# Nanobody variants against a pyridoxamine 5'-phosphate oxidase domain protein

The target was pyridoxamine 5'-phosphate oxidase N-terminal domain-containing protein.

Target sequence: MDKITDDVKKVLEKIQWGSVATASKDGVPNVSPKGSFRIVDEQTIRFADIFSEHTRKNLMENPRVAIDIVDAETASGYQLKGTATLADSGPEFEAAKEELAGMGFPSPKNLVTVTVTEVYSMKPEGG

Starting nanobody, numbered sequentially along the chain: DVQLVESGGGLVQAGGSLRLSCAASGFTFSLYDMYWGRQAPGKGREWVSGIYIVVGILAYASSVKGRFTISRDNAKNTLYLQMNNLKPEDTALYYCAKRREGANWLENFLENLYWGQGTQVTVSS

This is the structural model for those sequences.
């Protein structure tokens, strides 16, 4: 299983948002931006789902997820693939809720924890 | 290097208005969320307002909602805070901020911001 390397952490710490792709059980895709990523350990990344109706719906029936983090200044970044679990209670959820409120955001629908299995580098052609 | 320089503070009577400016340099301004914070005498620094680019939200602390308006001009690399109907409790040193590189924003949000030097706002009764 691939690991979240220091290079991945560096990009995420710079941009702190990414695109999250999910799909229904029938494979209907959804993509939406998320801005609350936290790297928990070398194989685990977490984000809060605040605004998207389809992200939660899809993850309830299909745990597969892909995350795209791209540094617009370099046009390079990473794709992370894995499986998600959802939480709407507990100490990590309440902590995220409180931090988001301090930034002026409403309560998240879920805190989404992703176990990463694949990490792909994306670099500009000719770069 | 990142540089944030606030201006536009001053002394104003209660009920009055001020417009703060923050000149930004050393980073691609248009790509970053931007924030205002303040620190009243004898108190800790608090978040006041933010622009969240990706989700397209302007956000405000409950104490200033409806009175303050955050805006930005990407062509001038400048962040603004329009403050109306000012109250004595708005007296504080006002800072603009951006997120610091190398920080996890879900932990200790205020401590993970790069802050300017501040501009003083004093509201007399």
């Amino acid at each position: 299983m691939d690991k979240i390397t220091d290079d991945v952490k560096k990009v995420l710490e710079k941009i702190q948002w990414g695109s999250v792709a999910t799909a229904s059980k029938d494979g209907v895709p959804n993509v939406s931006p998320k801005g609350s990523f936290r790297i928990v350990d070398e194989q685990t990344i977490r984000f809060a789902d605040i605004f998207s109706e389809h992200t939660r719906k899809n993850l309830m029936e299909n745990p597969r997820v892909a995350i795209d983090i791209v540094d617009a200044e370099t046009a390079s970044g990473y794709q992370l693939k894995g499986t998600a679990t959802l939480a709407d209670s507990g100490p990590e959820f309440e902590a995220a809720k409180e931090e988001l409120a301090g930034m002026g955001f409403p309560s998240p629908k879920n805190l989404v924890t992703v176990t990463v299995t694949e990490v792909y580098s994306m670099k500009p052609e000719g770069g | 290097d990142v540089q944030l320089v606030e201006s536009g503070g001053g002394l104003v009577q209660a009920g009055g208005s001020l417009r703060l400016s923050c000149a930004a340099s050393g980073f691609t301004f248009s790509l970053y969320d931007m924030y205002w914070g303040r620190q009243a005498p004898g108190k800790g620094r608090e978040w006041v307002s933010g622009i969240y680019i990706v989700v397209g939200i302007l956000a405000y602390a409950s104490s200033v909602k409806g009175r303050f308006t955050i805006s930005r001009d990407n062509a001038k690399n400048t962040l603004y805070l329009q403050m109306n109907n000012l109250k004595p409790e708005d007296t504080a040193l006002y800072y603009c901020a951006k997120r610091r590189e190398g920080a996890n924003w879900l932990e200790n949000f205020l401590e993970n911001l790069y802050w300017g030097q501040g501009t003083q706002v004093t509201v007399s009764s």

All structures and binding changes described here were predicted by computer, and none was measured.

1. The first mutant combined A59D, R100A, E101D and F109I in the nanobody. A59 had rested on target G104 and E101 on target K14, while R100 had no steady partner. F109 had touched target M103 and made a backbone hydrogen bond to target E99. The set was expected to reduce affinity greatly. No reliable binding pose emerged, so no single replacement could be blamed.

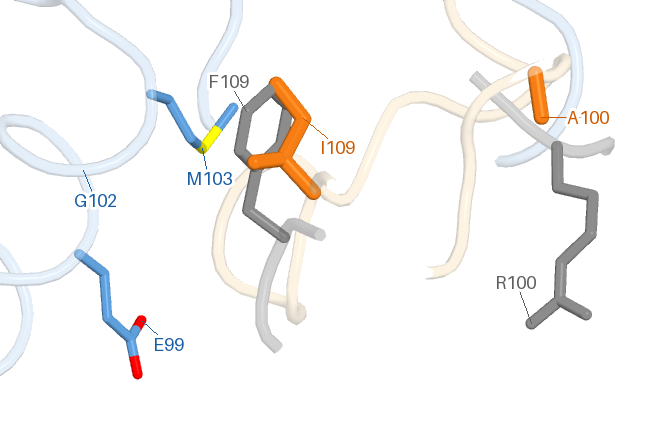
F109I and R100A near target E99, G102 and M103, with old side chains gray, new ones orange and target residues blue. The close-ups each come from a single predicted structure, whose polar contacts are dashed; a bond that most other predictions lack is treated as absent in the text.

2. Y52I replaced a CDR2 tyrosine that lay against target M103 and F105 and hydrogen-bonded to the M103 backbone. Predicted affinity fell sharply, and the nanobody could not be placed with confidence. Isoleucine is hydrophobic too, so the likely loss was the flat ring, the hydroxyl or both.

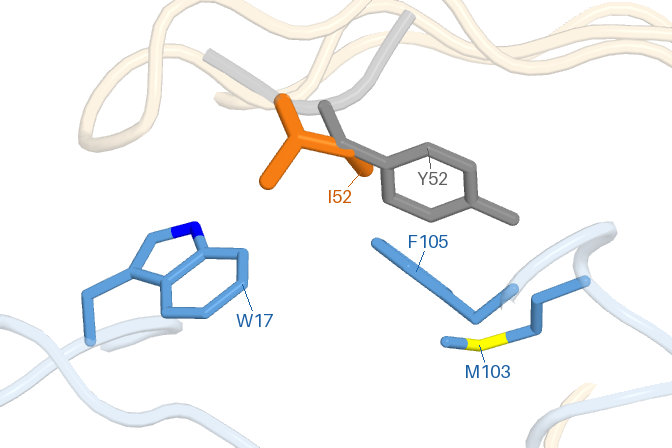
Y52I beside target W17, M103 and F105.

3. Y52W came with E101A, L106I and N108G. Y52 had contacted target M103 and F105, E101 target K14, and L106 target S36, while N108 had grazed target E99. A large reduction in affinity was expected, and the pose was uncertain. Tryptophan is aromatic but larger and lacks the hydroxyl, which may have mattered, though the other replacements could have contributed.

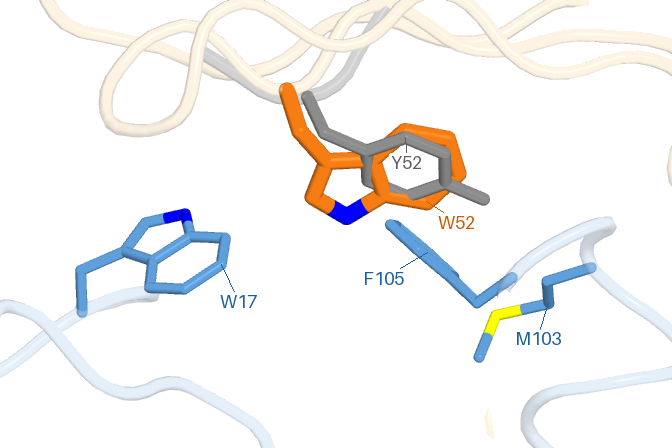
Y52W with target W17, M103 and F105.

4. This mutant carried V54G, E101K, A103L and N108H. V54 in CDR2 had leaned on target W17 and P33, and E101 on target K14. A103 and N108 had only brushed target E13 and E99, respectively. The combination was expected to enhance affinity and became the best design so far. G54, L103 and H108 made only faint contacts, and K101 met target E13. Binder D33 and Y52 gained packing against target W17, so removing the valine perhaps let its neighbours settle around that ring.

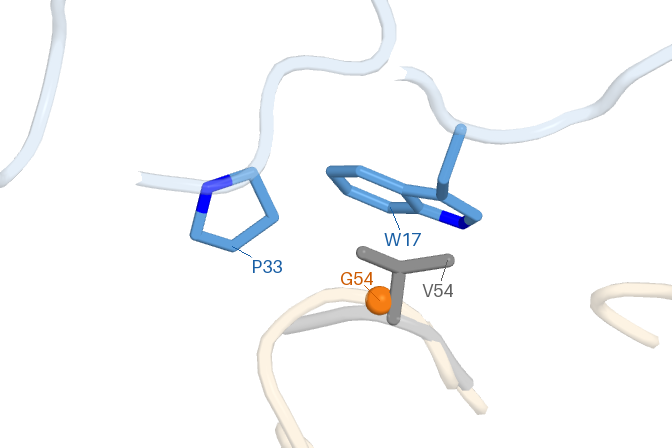
V54G next to target W17 and P33.

5. G54M, N104Q, L106R and F109H were made together. G54 had skimmed target W17 and P33, and N104 had hydrogen-bonded to target R38. L106 had nestled against target S36, A96 and L100, and F109 against target M103. The mutant was expected to reduce affinity severely and gave no dependable pose. Placing a charged arginine in leucine's largely nonpolar site was one plausible cause.

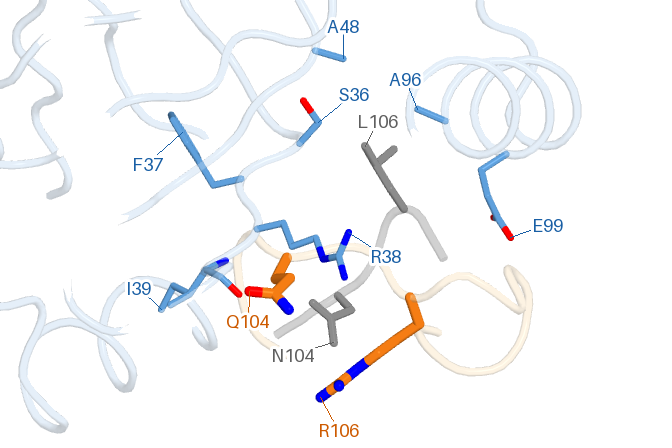
L106R and N104Q laid onto the earlier design's pose, near target S36, R38, A96 and E99.

6. G54F put an aromatic ring where glycine had scarcely reached target W17 and P33. It was expected to reduce affinity. F54 did pack against target W17, but binder D33 lost its hydrogen bond to that residue, and binder T28 and Y32 lost packing on target E73 and Q16. The added bulk probably displaced CDR1, costing more than the new contact returned.

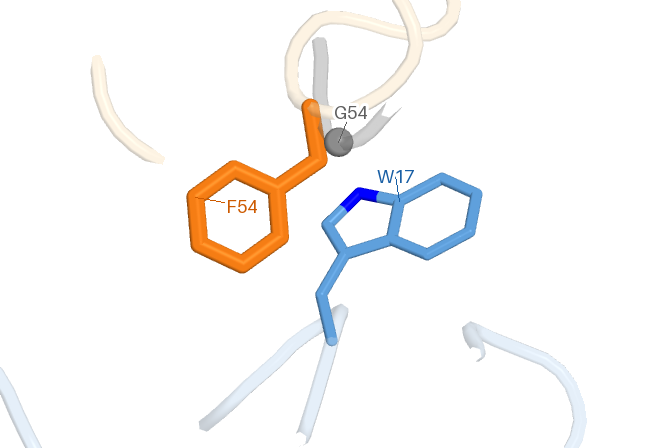
G54F beside target W17.

7. Y52D was paired with G102L. Y52 had touched target W17, M103 and F105, whereas G102 in CDR3 had lightly met target E13. Computed affinity dropped steeply, and no clear binding arrangement was found. A short, charged aspartate seemed a poor match for three hydrophobic side chains, although losing glycine's flexibility may also have hurt.

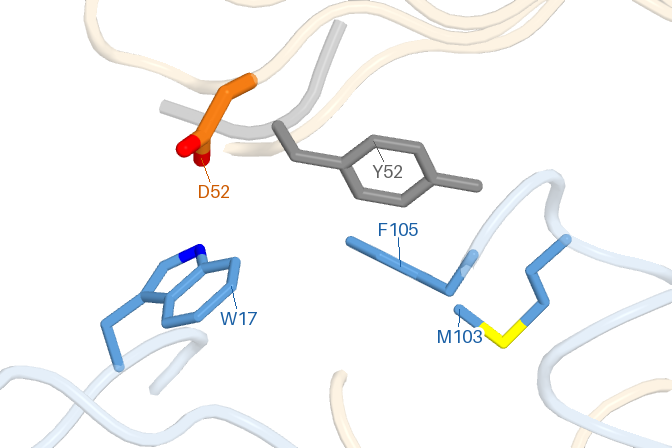
Y52D laid onto the earlier design's pose, with target W17, M103 and F105.

8. The next replacements were Y32F, Y52R, I57L and R99K. Y32 and R99 had both touched target Q16, I57 had rested on target F51, and Y52 had sat among target W17, M103 and F105. Together they were expected to reduce affinity greatly, and the new contacts could not be trusted. Three replacements were conservative, leaving Y52R the likeliest, though unproven, cause.

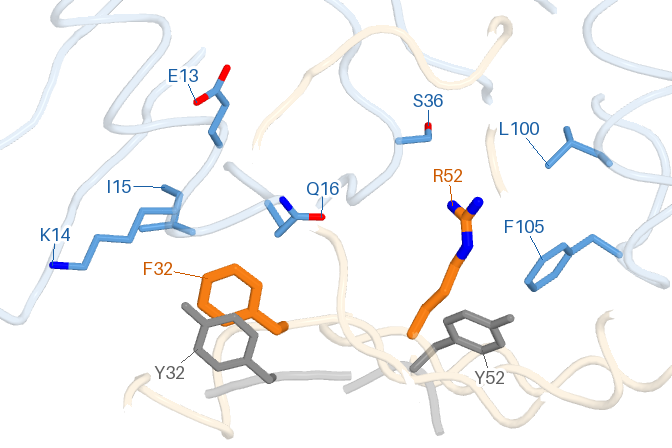
Y52R and Y32F with target residues including Q16, S36, L100 and F105.

9. G54W, G102H, W105N and L106H changed two loops. The glycines had made only marginal contacts, while W105 had pressed on target S36, and L106 on target S36, A96 and L100. Affinity was predicted to be far lower, with no convincing pose. Crowding at position 54 and the loss of two hydrophobic CDR3 side chains were both reasonable explanations.

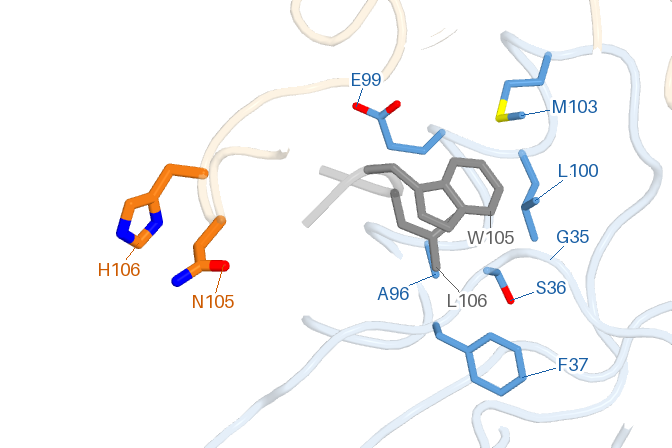
W105N and L106H laid onto the earlier design's pose, near target G35, S36, A96, L100 and M103.

10. This mutant joined I53K, V55L, A59N and L106R. I53 had grazed target W17, and A59 target M103 and G104. V55 had packed against target W17, P33 and F51, and L106 against target S36, A96 and L100. A major reduction in affinity was expected. The nanobody's placement was doubtful, but two new positive charges beside mostly nonpolar surfaces may have been costly to bury.

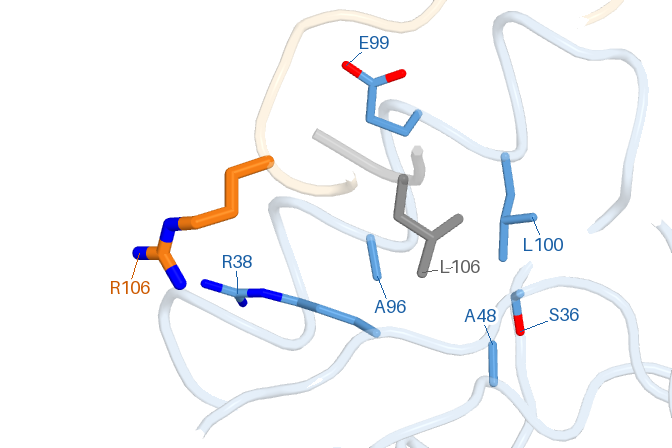
L106R laid onto the earlier design's pose, near target S36, R38, A96 and L100.

11. K101E and L103A restored two starting residues in CDR3. K101 had touched target E13, and L103 had brushed target E13, F37, R38 and I39. The pair was expected to enhance affinity, giving a new best design so far that retained V54G and N108H. E101 returned to target K14, plausibly helped by their opposite charges. A103 had no steady contact, and binder E107 gained packing on target R38. The benefit in mutant 4 therefore probably came from V54G, N108H or both.

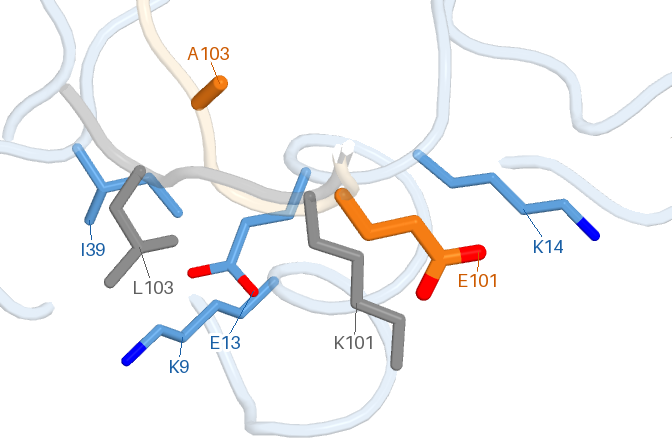
K101E and L103A with target K9, E13, K14 and I39.

12. V55Y accompanied G102K. V55 had lain against target W17 and P33, and G102 had shared a backbone-to-backbone hydrogen bond with target E13. The mutant was expected to reduce affinity. Y55 additionally reached target F51 and F105, but K102 lacked the backbone bond, and binder W105 lost its hydrogen bond to target G35. The extra packing apparently did not repay the disturbance to CDR3.

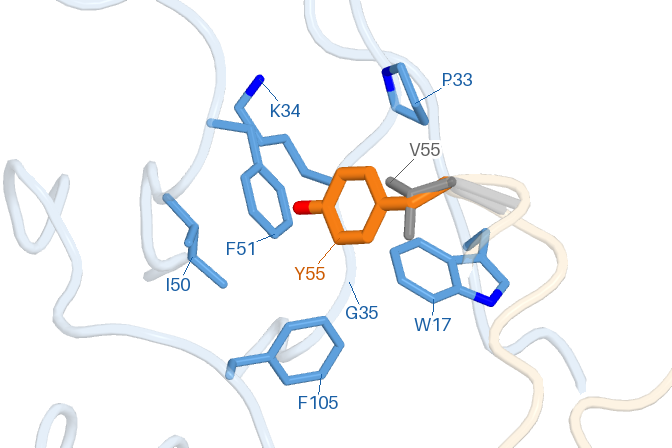
V55Y among target residues including W17, P33, F51 and F105.

13. Y32R, G54V, L106F and E107P came next. Y32 had contacted target Q16, G54 had skimmed target W17 and P33, and L106 had touched target S36, A96 and L100. E107 had formed a salt bridge with target R38. Predicted affinity was greatly reduced. V54 and F106 both packed against the target, but R32 left target Q16, and P107 met target E99 instead of R38. The lost salt bridge and proline's rigid backbone were possible causes, as was renewed crowding at position 54.

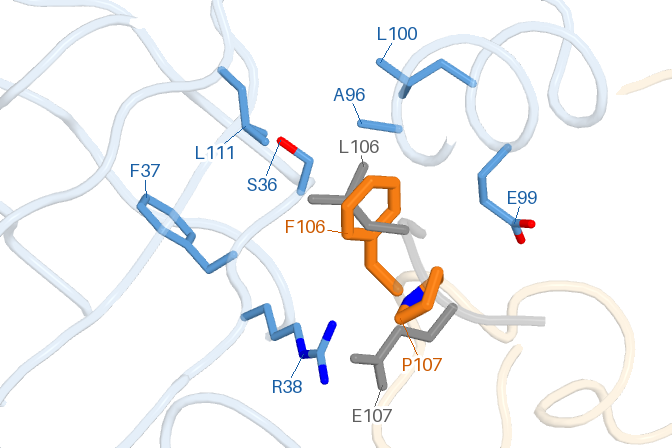
L106F and E107P near target S36, R38, A96, E99 and L100.

14. I57Y replaced a CDR2 isoleucine that had rested on target F51. It was expected to enhance affinity and was carried into the best design so far. Y57 kept that contact, reached target F105 and hydrogen-bonded to the backbone of target G104. Tyrosine's ring and hydroxyl seemed to suit this aromatic patch, outweighing the loss of binder F109's backbone bond to target E99.

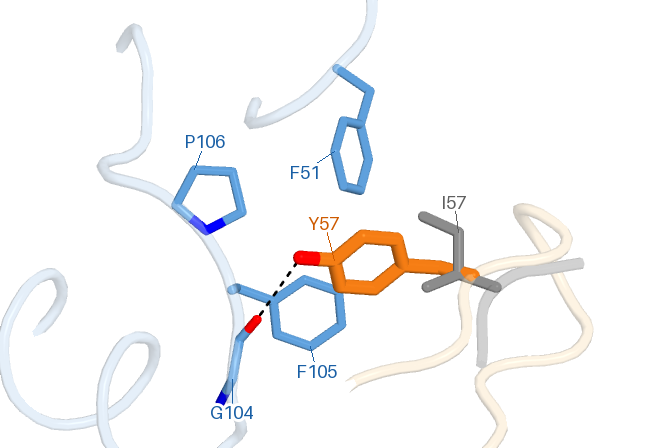
I57Y with target F51, G104, F105 and P106.

15. W105P replaced a CDR3 tryptophan that had spanned target W17, G35, S36, M103 and F105 and hydrogen-bonded to the G35 backbone. A reduction in affinity was expected. P105 only brushed target F37 and M103, and binder D33 lost its hold on target W17. Proline was probably too small to fill the space, and it has no NH to donate a hydrogen bond.

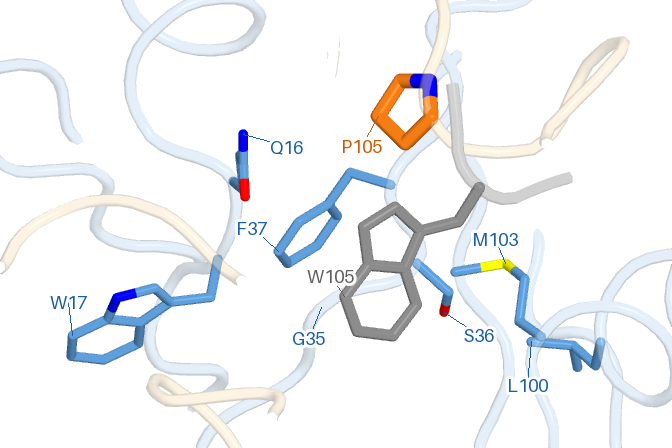
W105P near target W17, G35, S36, F37 and M103.

16. F27W was combined with Y57N. F27 in CDR1 had no lasting target contact, while Y57 had engaged target F51, F105 and the G104 backbone. The pair was expected to reduce affinity sharply, and the pose was unresolved. Asparagine probably could not replace the aromatic packing, though F27W might also have altered its own loop.

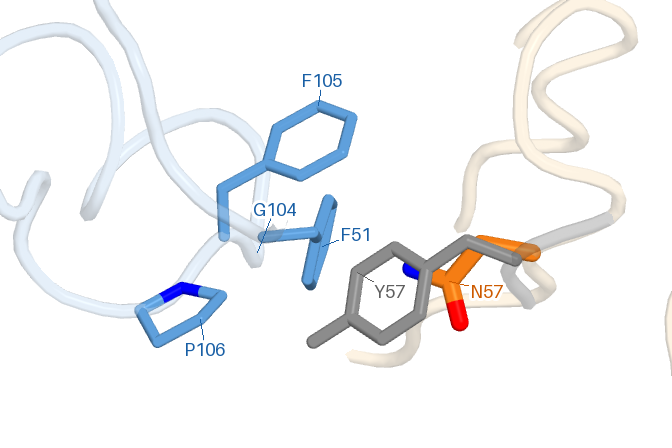
Y57N beside target F51, G104, F105 and P106.

17. T28S and N104L changed a threonine that had touched and hydrogen-bonded to target E73, and an asparagine that had leaned on target R38. Affinity was expected to stay about the same, so neither was kept. S28 preserved the hydrogen bond, and L104 shifted to target L12 and E13. Both positions seemed tolerant, unless opposing effects cancelled.

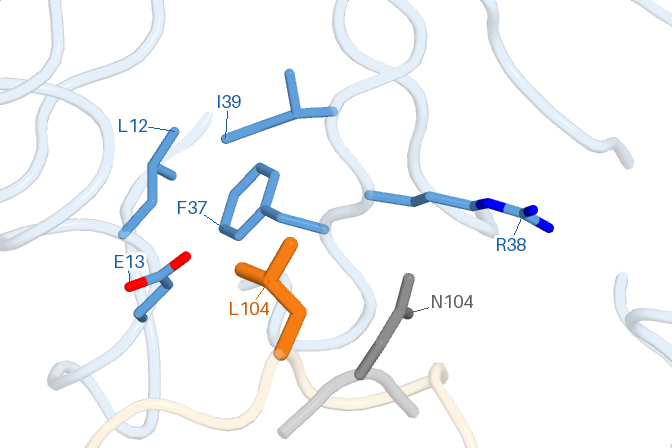
N104L with target L12, E13, F37, R38 and I39.

The best design overall was mutant 14, which differed from the start by V54G, I57Y and N108H. Together these were expected to enhance affinity greatly, although confidence in the modelled interface was only moderate.

Final sequence: DVQLVESGGGLVQAGGSLRLSCAASGFTFSLYDMYWGRQAPGKGREWVSGIYIGVGYLAYASSVKGRFTISRDNAKNTLYLQMNNLKPEDTALYYCAKRREGANWLEHFLENLYWGQGTQVTVSS

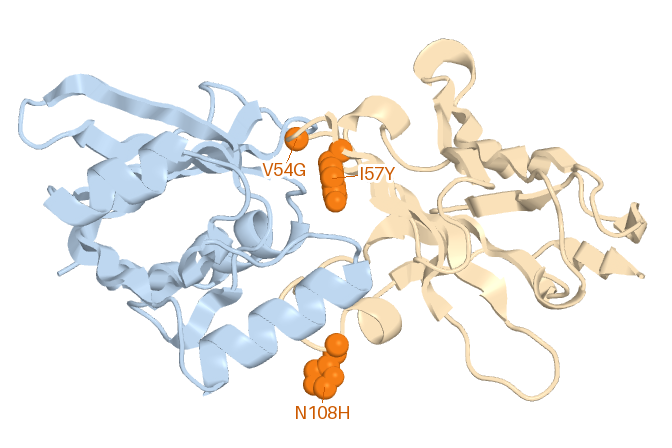
The whole final complex, with the target pale blue, the binder pale orange and side chains that differ from the start as orange spheres.

The predictions favored aromatic binder residues against the hydrophobic surface of target W17, F51, M103 and F105. Binder Y52, Y57 and W105 each combined ring packing with a hydrogen bond to the target backbone, and single replacements supported all three. Glycine was preferred at binder position 54, apparently leaving room around target W17. The contribution of binder H108 was never isolated.

With less direct evidence, the predictions also favored keeping the binder's nonpolar V55, L106 and F109, its acidic E107 opposite target R38, and its G102 beside the backbone of target E13. In CDR1, binder T28 and D33 supplied hydrogen bonds to target E73 and W17, respectively. The predictions argued against replacing binder Y52, adding bulk at position 54, shrinking residue 57 or 105, or putting charge at 106. Larger side chains also fared poorly when their new contacts came at the expense of several existing ones.